# Refining a minibinder against a C1q domain-containing protein

The target, a C1q domain-containing protein from Aldrovandia affinis: MRGLVLLCLFVIVLGSSEWSDWPKPEESVQESDPKPGNPHRSVFSAVLSDDPTCFRPHQVDDVVRYTNILVNEGNGYNESSGVFRAPLQGLYSLAVTVYTMAGRGGHFCATLQKNGVVLASTTGDSASLAVAVYLKVGDKVSVFLHPGCMLCTTQNTFTGFLLYADD

The starting design, a 67-residue minibinder with three helices: DKIKGAQILFQAFNAVLNTSPEEAEKILKQIESLMKELYKEDPDDSITKVMKAQLKNAKIVLKIKLQ

Modelled complex:
């Protein structure tokens, strides 16, 4: 008999503030003009439209177009194509959140791709990807969705930023 | 170097999310603490805003896994 005592003291004190006490980006009155560009920054964050129209590819994997841009410093992200094109060479942090209808286990839903090569896939229950990847100037990164999946909400996000620039 | 620390913690969160949601929750709390400090330092920084959005979505996914 294994003497494993389940120490179930999962004490989550619900006294901490919810996310609602953080300022929301869209409520800022100061987002009219981008600041003078820092030539060494590349930062993007985009979310799926809050339009009730869902995205589902027809018969083959297709690129997700995140049309609601929150940040696009360095102008690397193109909402019409859904593609991030690296404006600077270096190590990038890239993240994808996939929120779909409840699916069957064992199915992957989305892939993060660099120049058509898969970097990471959602697996089974996973709804989030975060990778660090080296990109050269002009490298293209995008999210592809499998036709078995459908994205409907602004909880579906594609974000990234340059961690370390090359000299 | 809180941004680099947060990135590493997000990778750790994703690595354990499916096998140990309870450990993922502990990691998420560490991320939240770092992000609140970064937010105090510069609430208008675009990297901080991006990571805050990542944190919000990670909490939603974790809540599903803990059910």

The site is largely a surface of strands. Binder helix 3 lies across target Val43, Val71, Ala95, Thr97 and Phe161, while helix 1 reaches from target Tyr164 to Ser128. Helices 2 and 3 also meet a target loop carrying Trp22. Every structure and outcome here is a computed prediction, and none has been measured in an assay.

Each design makes replacements in the running best, initially the starting binder, and is compared with it.

## 1. Gln54 to Lys

Gln54, on helix 3, rests against target Ala95. With Lys there, the design is expected to be a weaker binder and is set aside. It cannot be placed reliably on the target, perhaps because a positive charge finds no partner on this uncharged patch.

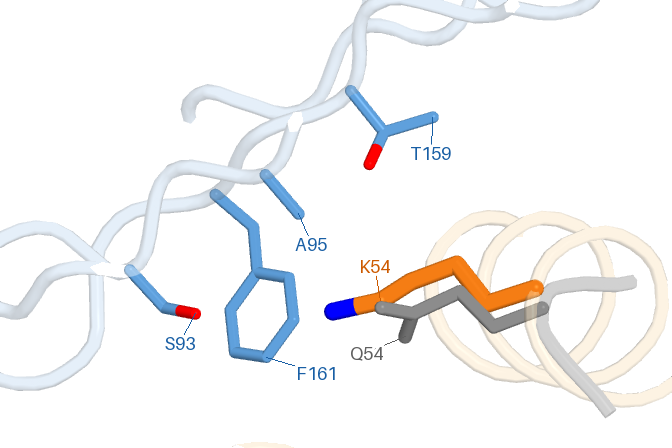
Gln54 to Lys near target Ala95, Thr159 and Phe161, with the old side chain gray, the new one orange and target residues blue. The close-ups each come from a single predicted structure, whose polar contacts are dashed; a bond that most other predictions lack is treated as absent in the text.

## 2. Ile3 to Val, Glu25 to Asp, Lys52 to Ile

Ile3 touches target Phe161, and Glu25 has no lasting partner. Lys52 lies against target Trp22 and hydrogen bonds to the Pro23 backbone.

The design outperforms the start in silico and becomes the running best. Val3 keeps its contact, Asp25 stays free, and Ile52 retains Trp22 without the hydrogen bond. Binder Gln7 gains a bond to the target's Val131 backbone, and binder Lys36 reaches Pro23. A nonpolar neighbor may suit the tryptophan ring, though no single replacement can take the credit.

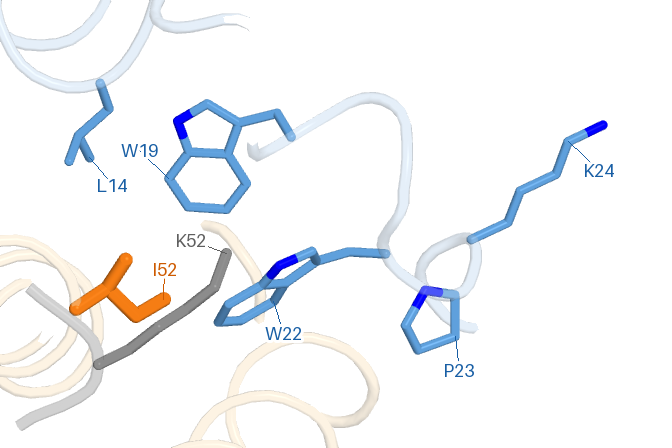
Lys52 to Ile beside target Trp19, Trp22 and Pro23.

## 3. Lys49 to Glu, Met51 to Arg, Lys56 to Leu

Of these helix 3 residues, Met51 sits against target Phe161, Lys49 grazes target Phe10, and Lys56 makes no consistent contact.

The combination is predicted to be severely damaging and is dropped. No dependable binding mode emerges. Putting a charge into the hydrophobic contact at position 51 is a plausible cause.

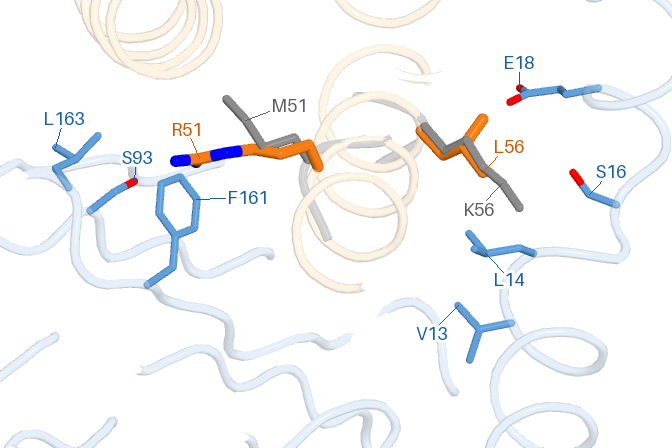
Lys56 to Leu and Met51 to Arg, overlaid on the earlier pose, with target Leu14, Glu18 and Phe161.

## 4. Phe13 to Leu, Gln54 to Met, Val61 to Arg

Phe13 brushes target Ser128, Gln54 meets Ala95, and Val61 covers Ser126 and Ala127.

This design underperforms in silico, so the running best stands. Leu13 loses touch, Met54 keeps Ala95, and Arg61 lies along Ala127 and Ser128. Binder Ser46 also loses its hydrogen bond to target Arg41. That distant loss may matter, but the contacts single out no replacement.

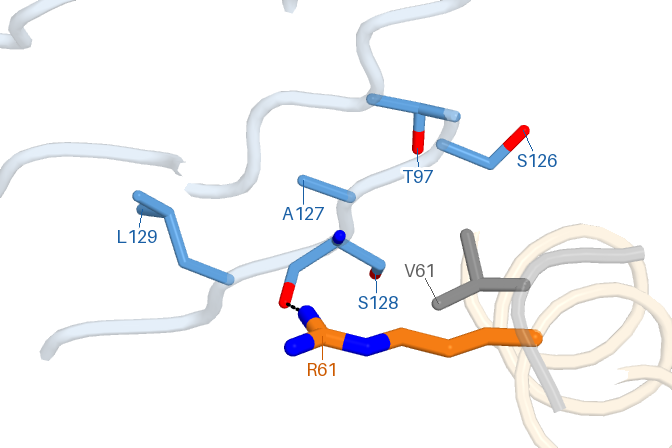
Val61 to Arg near target Ser126, Ala127 and Ser128.

## 5. Phe10 to His, Asn57 to Tyr

Phe10, on helix 1, only skims target Ala130. Asn57, on helix 3, contacts target Thr97 and hydrogen bonds to Thr157.

The pair is predicted to destabilize the complex and is not kept. With the binder's position uncertain, one can only suggest that Tyr is too bulky to copy the asparagine's bond, or that His weakens the binder's own packing.

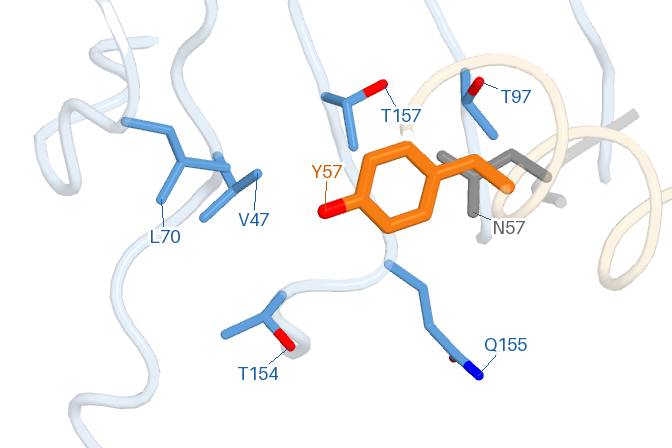
Asn57 to Tyr near target Thr97, Gln155 and Thr157.

## 6. Phe10 to Leu, Tyr39 to Thr, Lys49 to Trp

Tyr39, on helix 2, leans on target Trp22 and Pro25. Binder Phe10 and Lys49 have marginal contacts with target Ala130 and Phe10, respectively.

Weaker binding is expected, and the design is discarded. Its placement is unresolved. Thr may be too short to stand in for an aromatic ring against the target loop.

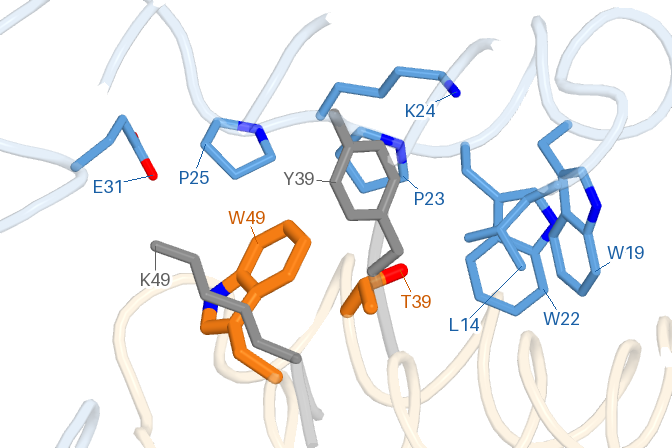
Lys49 to Trp and Tyr39 to Thr near target Trp22, Pro23 and Pro25.

## 7. Gln7 to Phe, Ile47 to Leu

Gln7 touches target Leu163 and hydrogen bonds to Ser93 and the Val131 backbone. Ile47 nestles against target Arg41, Val43 and Phe161.

These replacements are predicted to be damaging, and neither is retained. No convincing complex forms in the model. Phe cannot supply the glutamine's hydrogen bonds, and Leu may fit differently from the branched Ile.

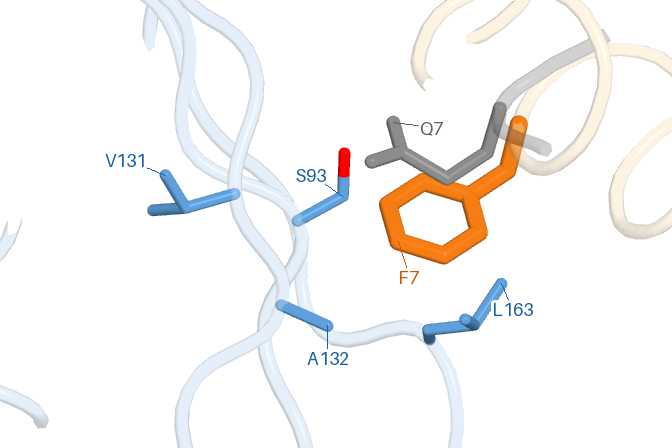
Gln7 to Phe among target Ser93, Val131 and Leu163.

## 8. Asp45 to Gln

Asp45, in the loop before helix 3, forms a salt bridge with target Arg41. The Gln design underperforms by a wide margin in silico and is rejected. The binder has no well-defined position, which suggests that the charge pair helps anchor it.

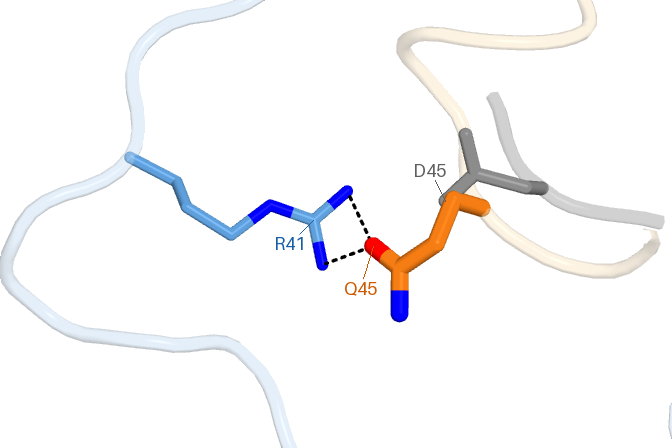
Asp45 to Gln beside target Arg41.

## 9. Glu32 to Met

Glu32, on helix 2, lightly touches target Trp22. Met is predicted to be tolerated, with no clear gain, so Glu stays. Met32 meets both Trp19 and Trp22, and binder Lys59 reaches target Glu18. Extra contact with this possibly flexible loop seems to add little.

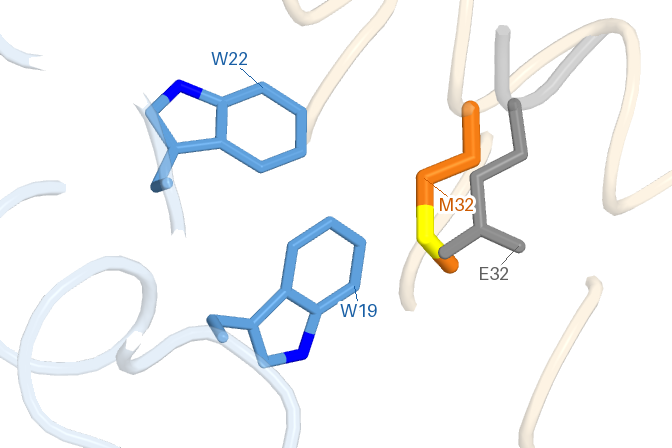
Glu32 to Met near target Trp19 and Trp22.

## 10. Met51 to His, Lys65 to His

Met51 lies against target Phe161, while Lys65 just reaches target Ser126.

This design is expected to be a much weaker binder and is left behind. It has no trustworthy placement. Both Arg and His at position 51 accompany large losses, pointing to a need for a nonpolar side chain, although neither is tested alone.

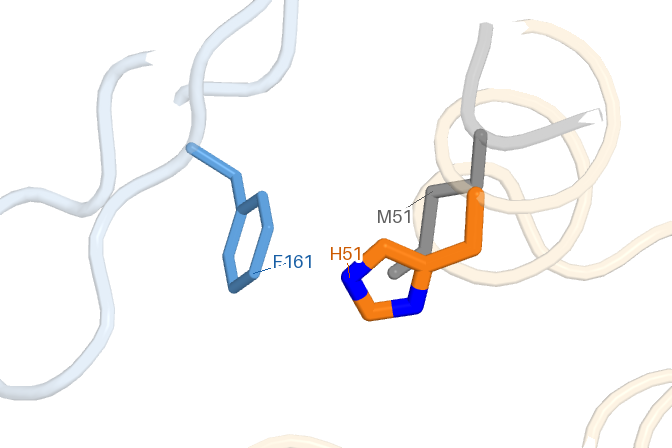
Met51 to His beside target Phe161.

## 11. Ala58 to Phe, Ile64 to His

On helix 3, Ala58 has no regular contact, and Ile64 touches target Tyr99.

The pair is predicted to stabilize the complex, giving a new running best. Phe58 spreads over target Thr97, Ser128 and Ala130, and His64 keeps Tyr99. As the binder shifts, its Val50 reaches target Val43, its Gln54 hydrogen bonds to Thr159, and its Tyr39 takes over Pro23 from Lys36. The ring probably fills space above small target side chains, though His64 may contribute.

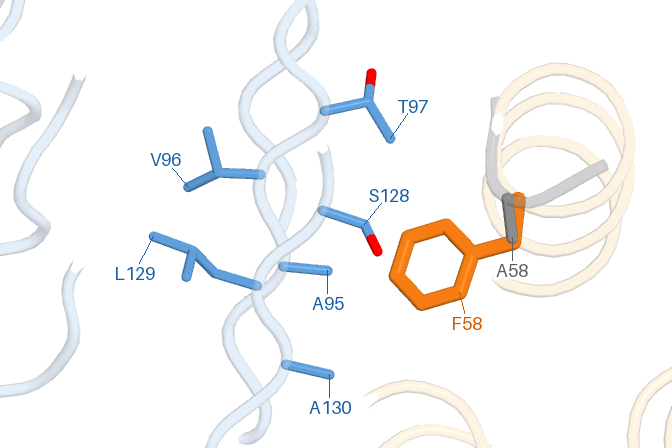
Ala58 to Phe over target Thr97, Ser128 and Ala130.

## 12. Leu17 to Asn

Leu17, on helix 1, has no persistent target partner. With Asn, the design performs about the same in silico, and Leu remains. Asn17 grazes target Ser128. Binder Lys4, Asn18 and Asn57 gain hydrogen bonds to target Tyr164, Thr123 and Thr157, while binder Tyr39 leaves Pro23. More hydrogen bonds do not necessarily improve a prediction.

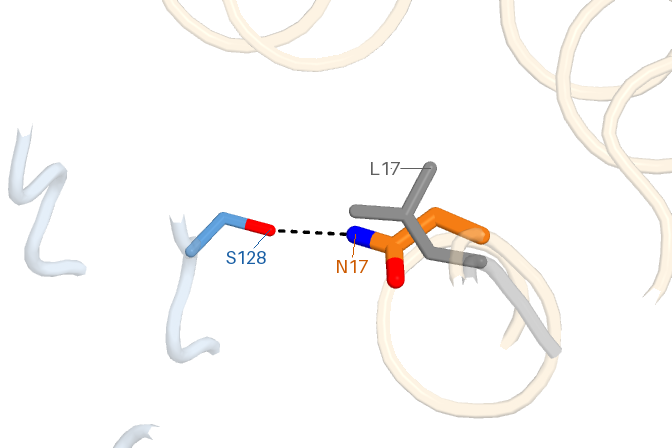
Leu17 to Asn near target Ser128.

## 13. Ser46 to Trp, Ile60 to Tyr

Ser46, at the start of helix 3, hydrogen bonds to target Arg41 and Glu73. Ile60 skims target Gln155.

The design is predicted to bind more weakly and is not adopted. Trp46 meets target Val71, and Tyr60 meets Tyr99 and Gln155. Binder Asn18 and Asn57 gain hydrogen bonds, but the serine's bonds and the Asp45 salt bridge disappear. Bulk probably disrupts the polar network around Arg41.

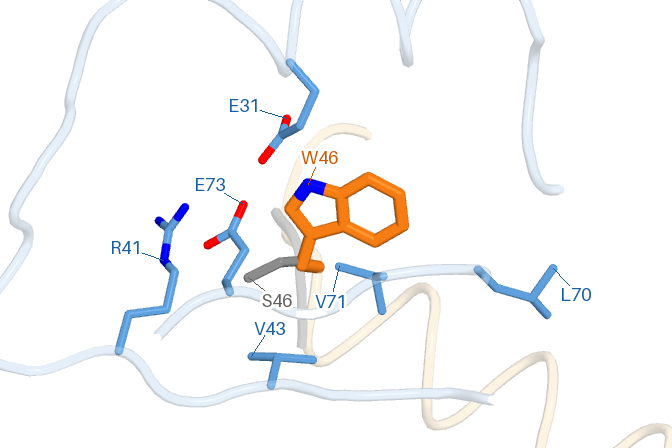
Ser46 to Trp near target Arg41, Val71 and Glu73.

## 14. Lys4 to Ala, Lys40 to Arg

Lys4 rests on target Tyr164, whereas Lys40, on helix 2, has no stable contact.

Together the replacements are predicted to be advantageous, and both enter the running best. Ala4 still touches Tyr164, Arg40 reaches target Pro25, and binder Val3 adds Leu163. A smaller residue may let helix 1 settle closer, or Arg may support the target loop.

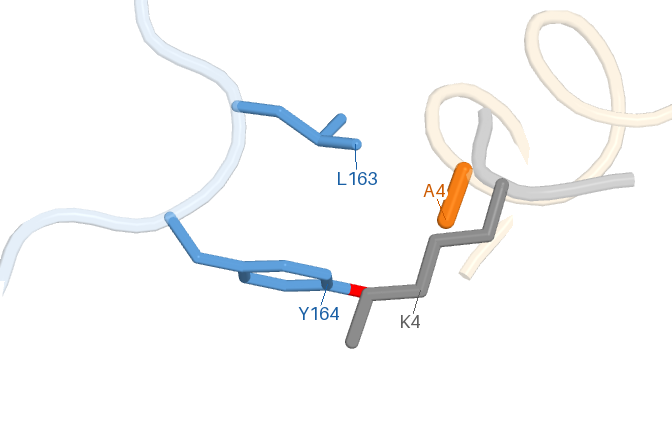
Lys4 to Ala beside target Leu163 and Tyr164.

## 15. Gln11 to His, Ile52 to Phe

Gln11 lies along target Ala130 and Val131 and hydrogen bonds to the Ala132 backbone. Ile52 contacts target Trp22.

A strong destabilization of the complex is predicted, and the running best is unchanged. The binder moves, with His11 bonding to the Ala130 backbone and Phe52 meeting target Leu9. Binder positions 35, 36 and 52 all lose Trp22, suggesting that the larger ring displaces that loop.

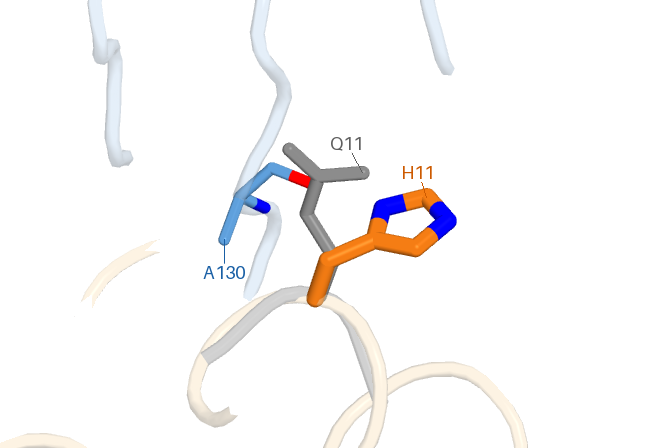
Gln11 to His near target Ala130, with the old binder overlaid on the new pose.

## 16. Asp45 to Trp

Asp45 still pairs with target Arg41. The Trp design underperforms in silico and is set aside. Trp45 makes only glancing contact with the arginine, binder Ile47 loses it, and binder Gln11 loses its Ala132 bond. New salt bridges from binder Lys59 and Lys65 to target Glu18 and Asp125 do not compensate. As with Gln, the missing negative charge is the likely problem.

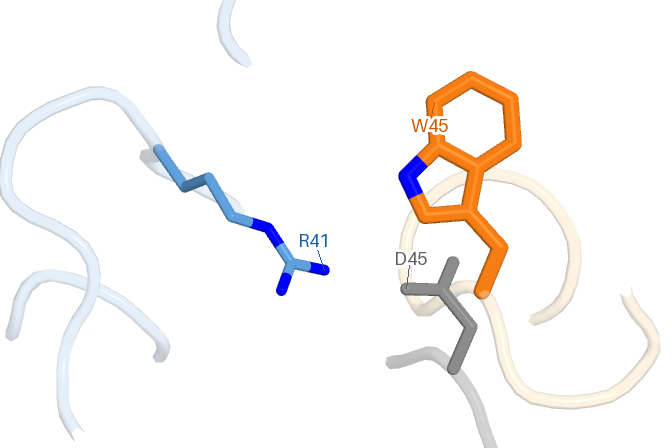
Asp45 to Trp beside target Arg41.

## 17. Phe58 to Leu, Ile60 to Tyr

Phe58 covers target Ser128 and Ala130, and Ile60 brushes Gln155.

The result is expected to be a weaker binder, so both originals stay. Leu58 scarcely reaches target Thr97 and Ser128, while Tyr60 again meets Tyr99 and Gln155. The binder shifts, separating its Gln11 from Val131 and Ala132, and its Gln54 from Ala95. Leu probably underfills the space, though a cost from Tyr60 cannot be excluded.

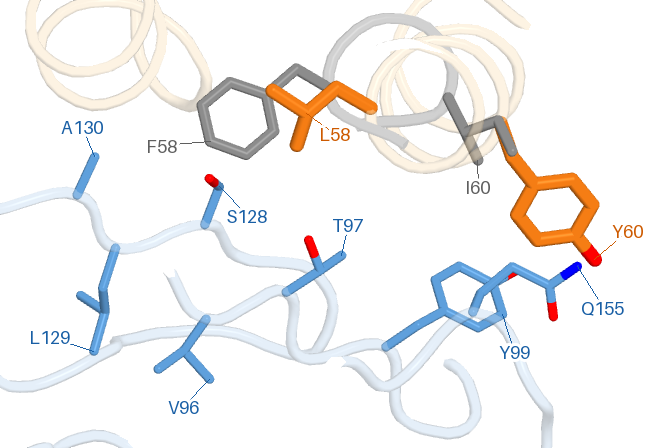
Phe58 to Leu and Ile60 to Tyr near target Thr97, Tyr99, Ser128 and Gln155.

## 18. Ala53 to Phe

Ala53, on helix 3, has no sustained target contact. The Phe design outperforms the running best in silico and replaces it. The ring settles among target Val47, Leu70, Thr157 and Thr159. Binder Gln54 gains packing with Thr159 and Phe58 with Ala95, although Gln11 gives up its Ala132 bond. Covering a vacant, largely nonpolar patch likely explains the gain.

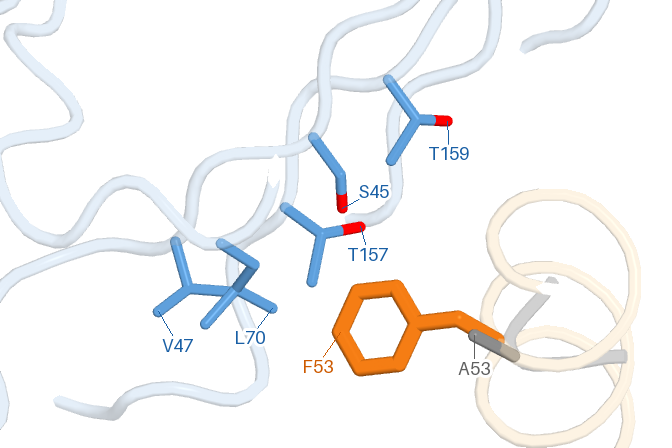
Ala53 to Phe among target Val47, Leu70, Thr157 and Thr159.

## 19. Gln11 to Val, Asn14 to Ser

On helix 1, Gln11 touches target Ala130 and Val131. Asn14 lies against Ser128 and Leu129, hydrogen bonding to the serine.

The pair is predicted to be damaging and is not kept. Val11 preserves its contacts, and Ser14 bonds to the side chain and backbone of Ser128 but loses the packing. The shorter residues may cover this strand less fully.

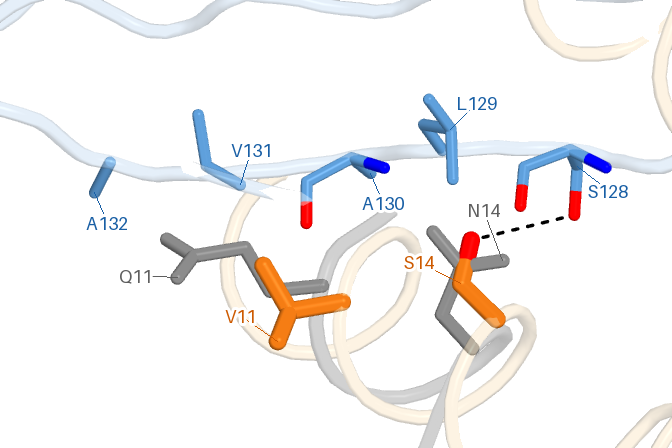
Asn14 to Ser and Gln11 to Val along target Ser128 to Ala132.

## The resulting binder

Design 18 is the overall best: DKVAGAQILFQAFNAVLNTSPEEADKILKQIESLMKELYREDPDDSITKVMIFQLKNFKIVLKHKLQ

It carries Val3, Ala4, Asp25, Arg40, Ile52, Phe53, Phe58 and His64. Its interface is modelled with confidence, and it is expected to bind much more strongly than the start.

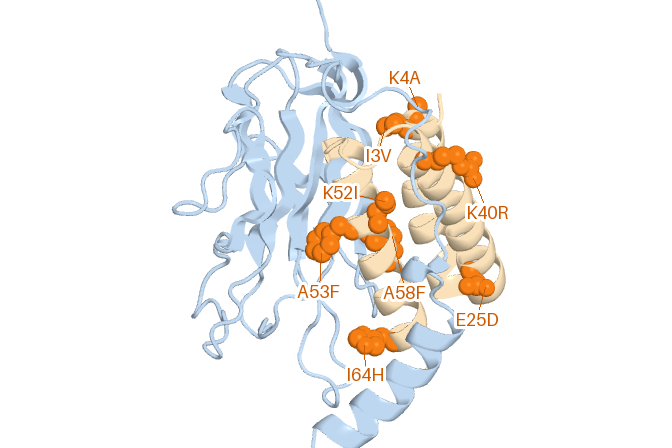
The final complex, with the target pale blue, the binder pale orange and side chains that differ from the start as orange spheres.

## What this target wants

The predictions favor a nonpolar face on helix 3. Binder Phe53 covers the target's Val47 and Leu70 patch, Phe58 covers Ala95 and Ala130, and Ile47, Val50 and Met51 occupy the region around Val43 and Phe161. Of the adopted replacements, only Phe53 is tested alone.

They also favor well-placed polar groups: negative Asp45 and small Ser46 at target Arg41, neutral Gln54 at Thr159, and Gln7, Gln11 and Asn14 along the strand from Ser128 to Val131. Binder Ile52, Met35 and Tyr39 provide hydrophobic company for target Trp22.

The predictions argue against removing the charge at binder position 45 or adding one at 54. Less certainly, because other replacements accompany them, they disfavor polar residues at 51, bulky rings at 46 and 52, and a smaller side chain at 58. Added bulk appears most useful where it fills empty space and leaves the polar anchors intact.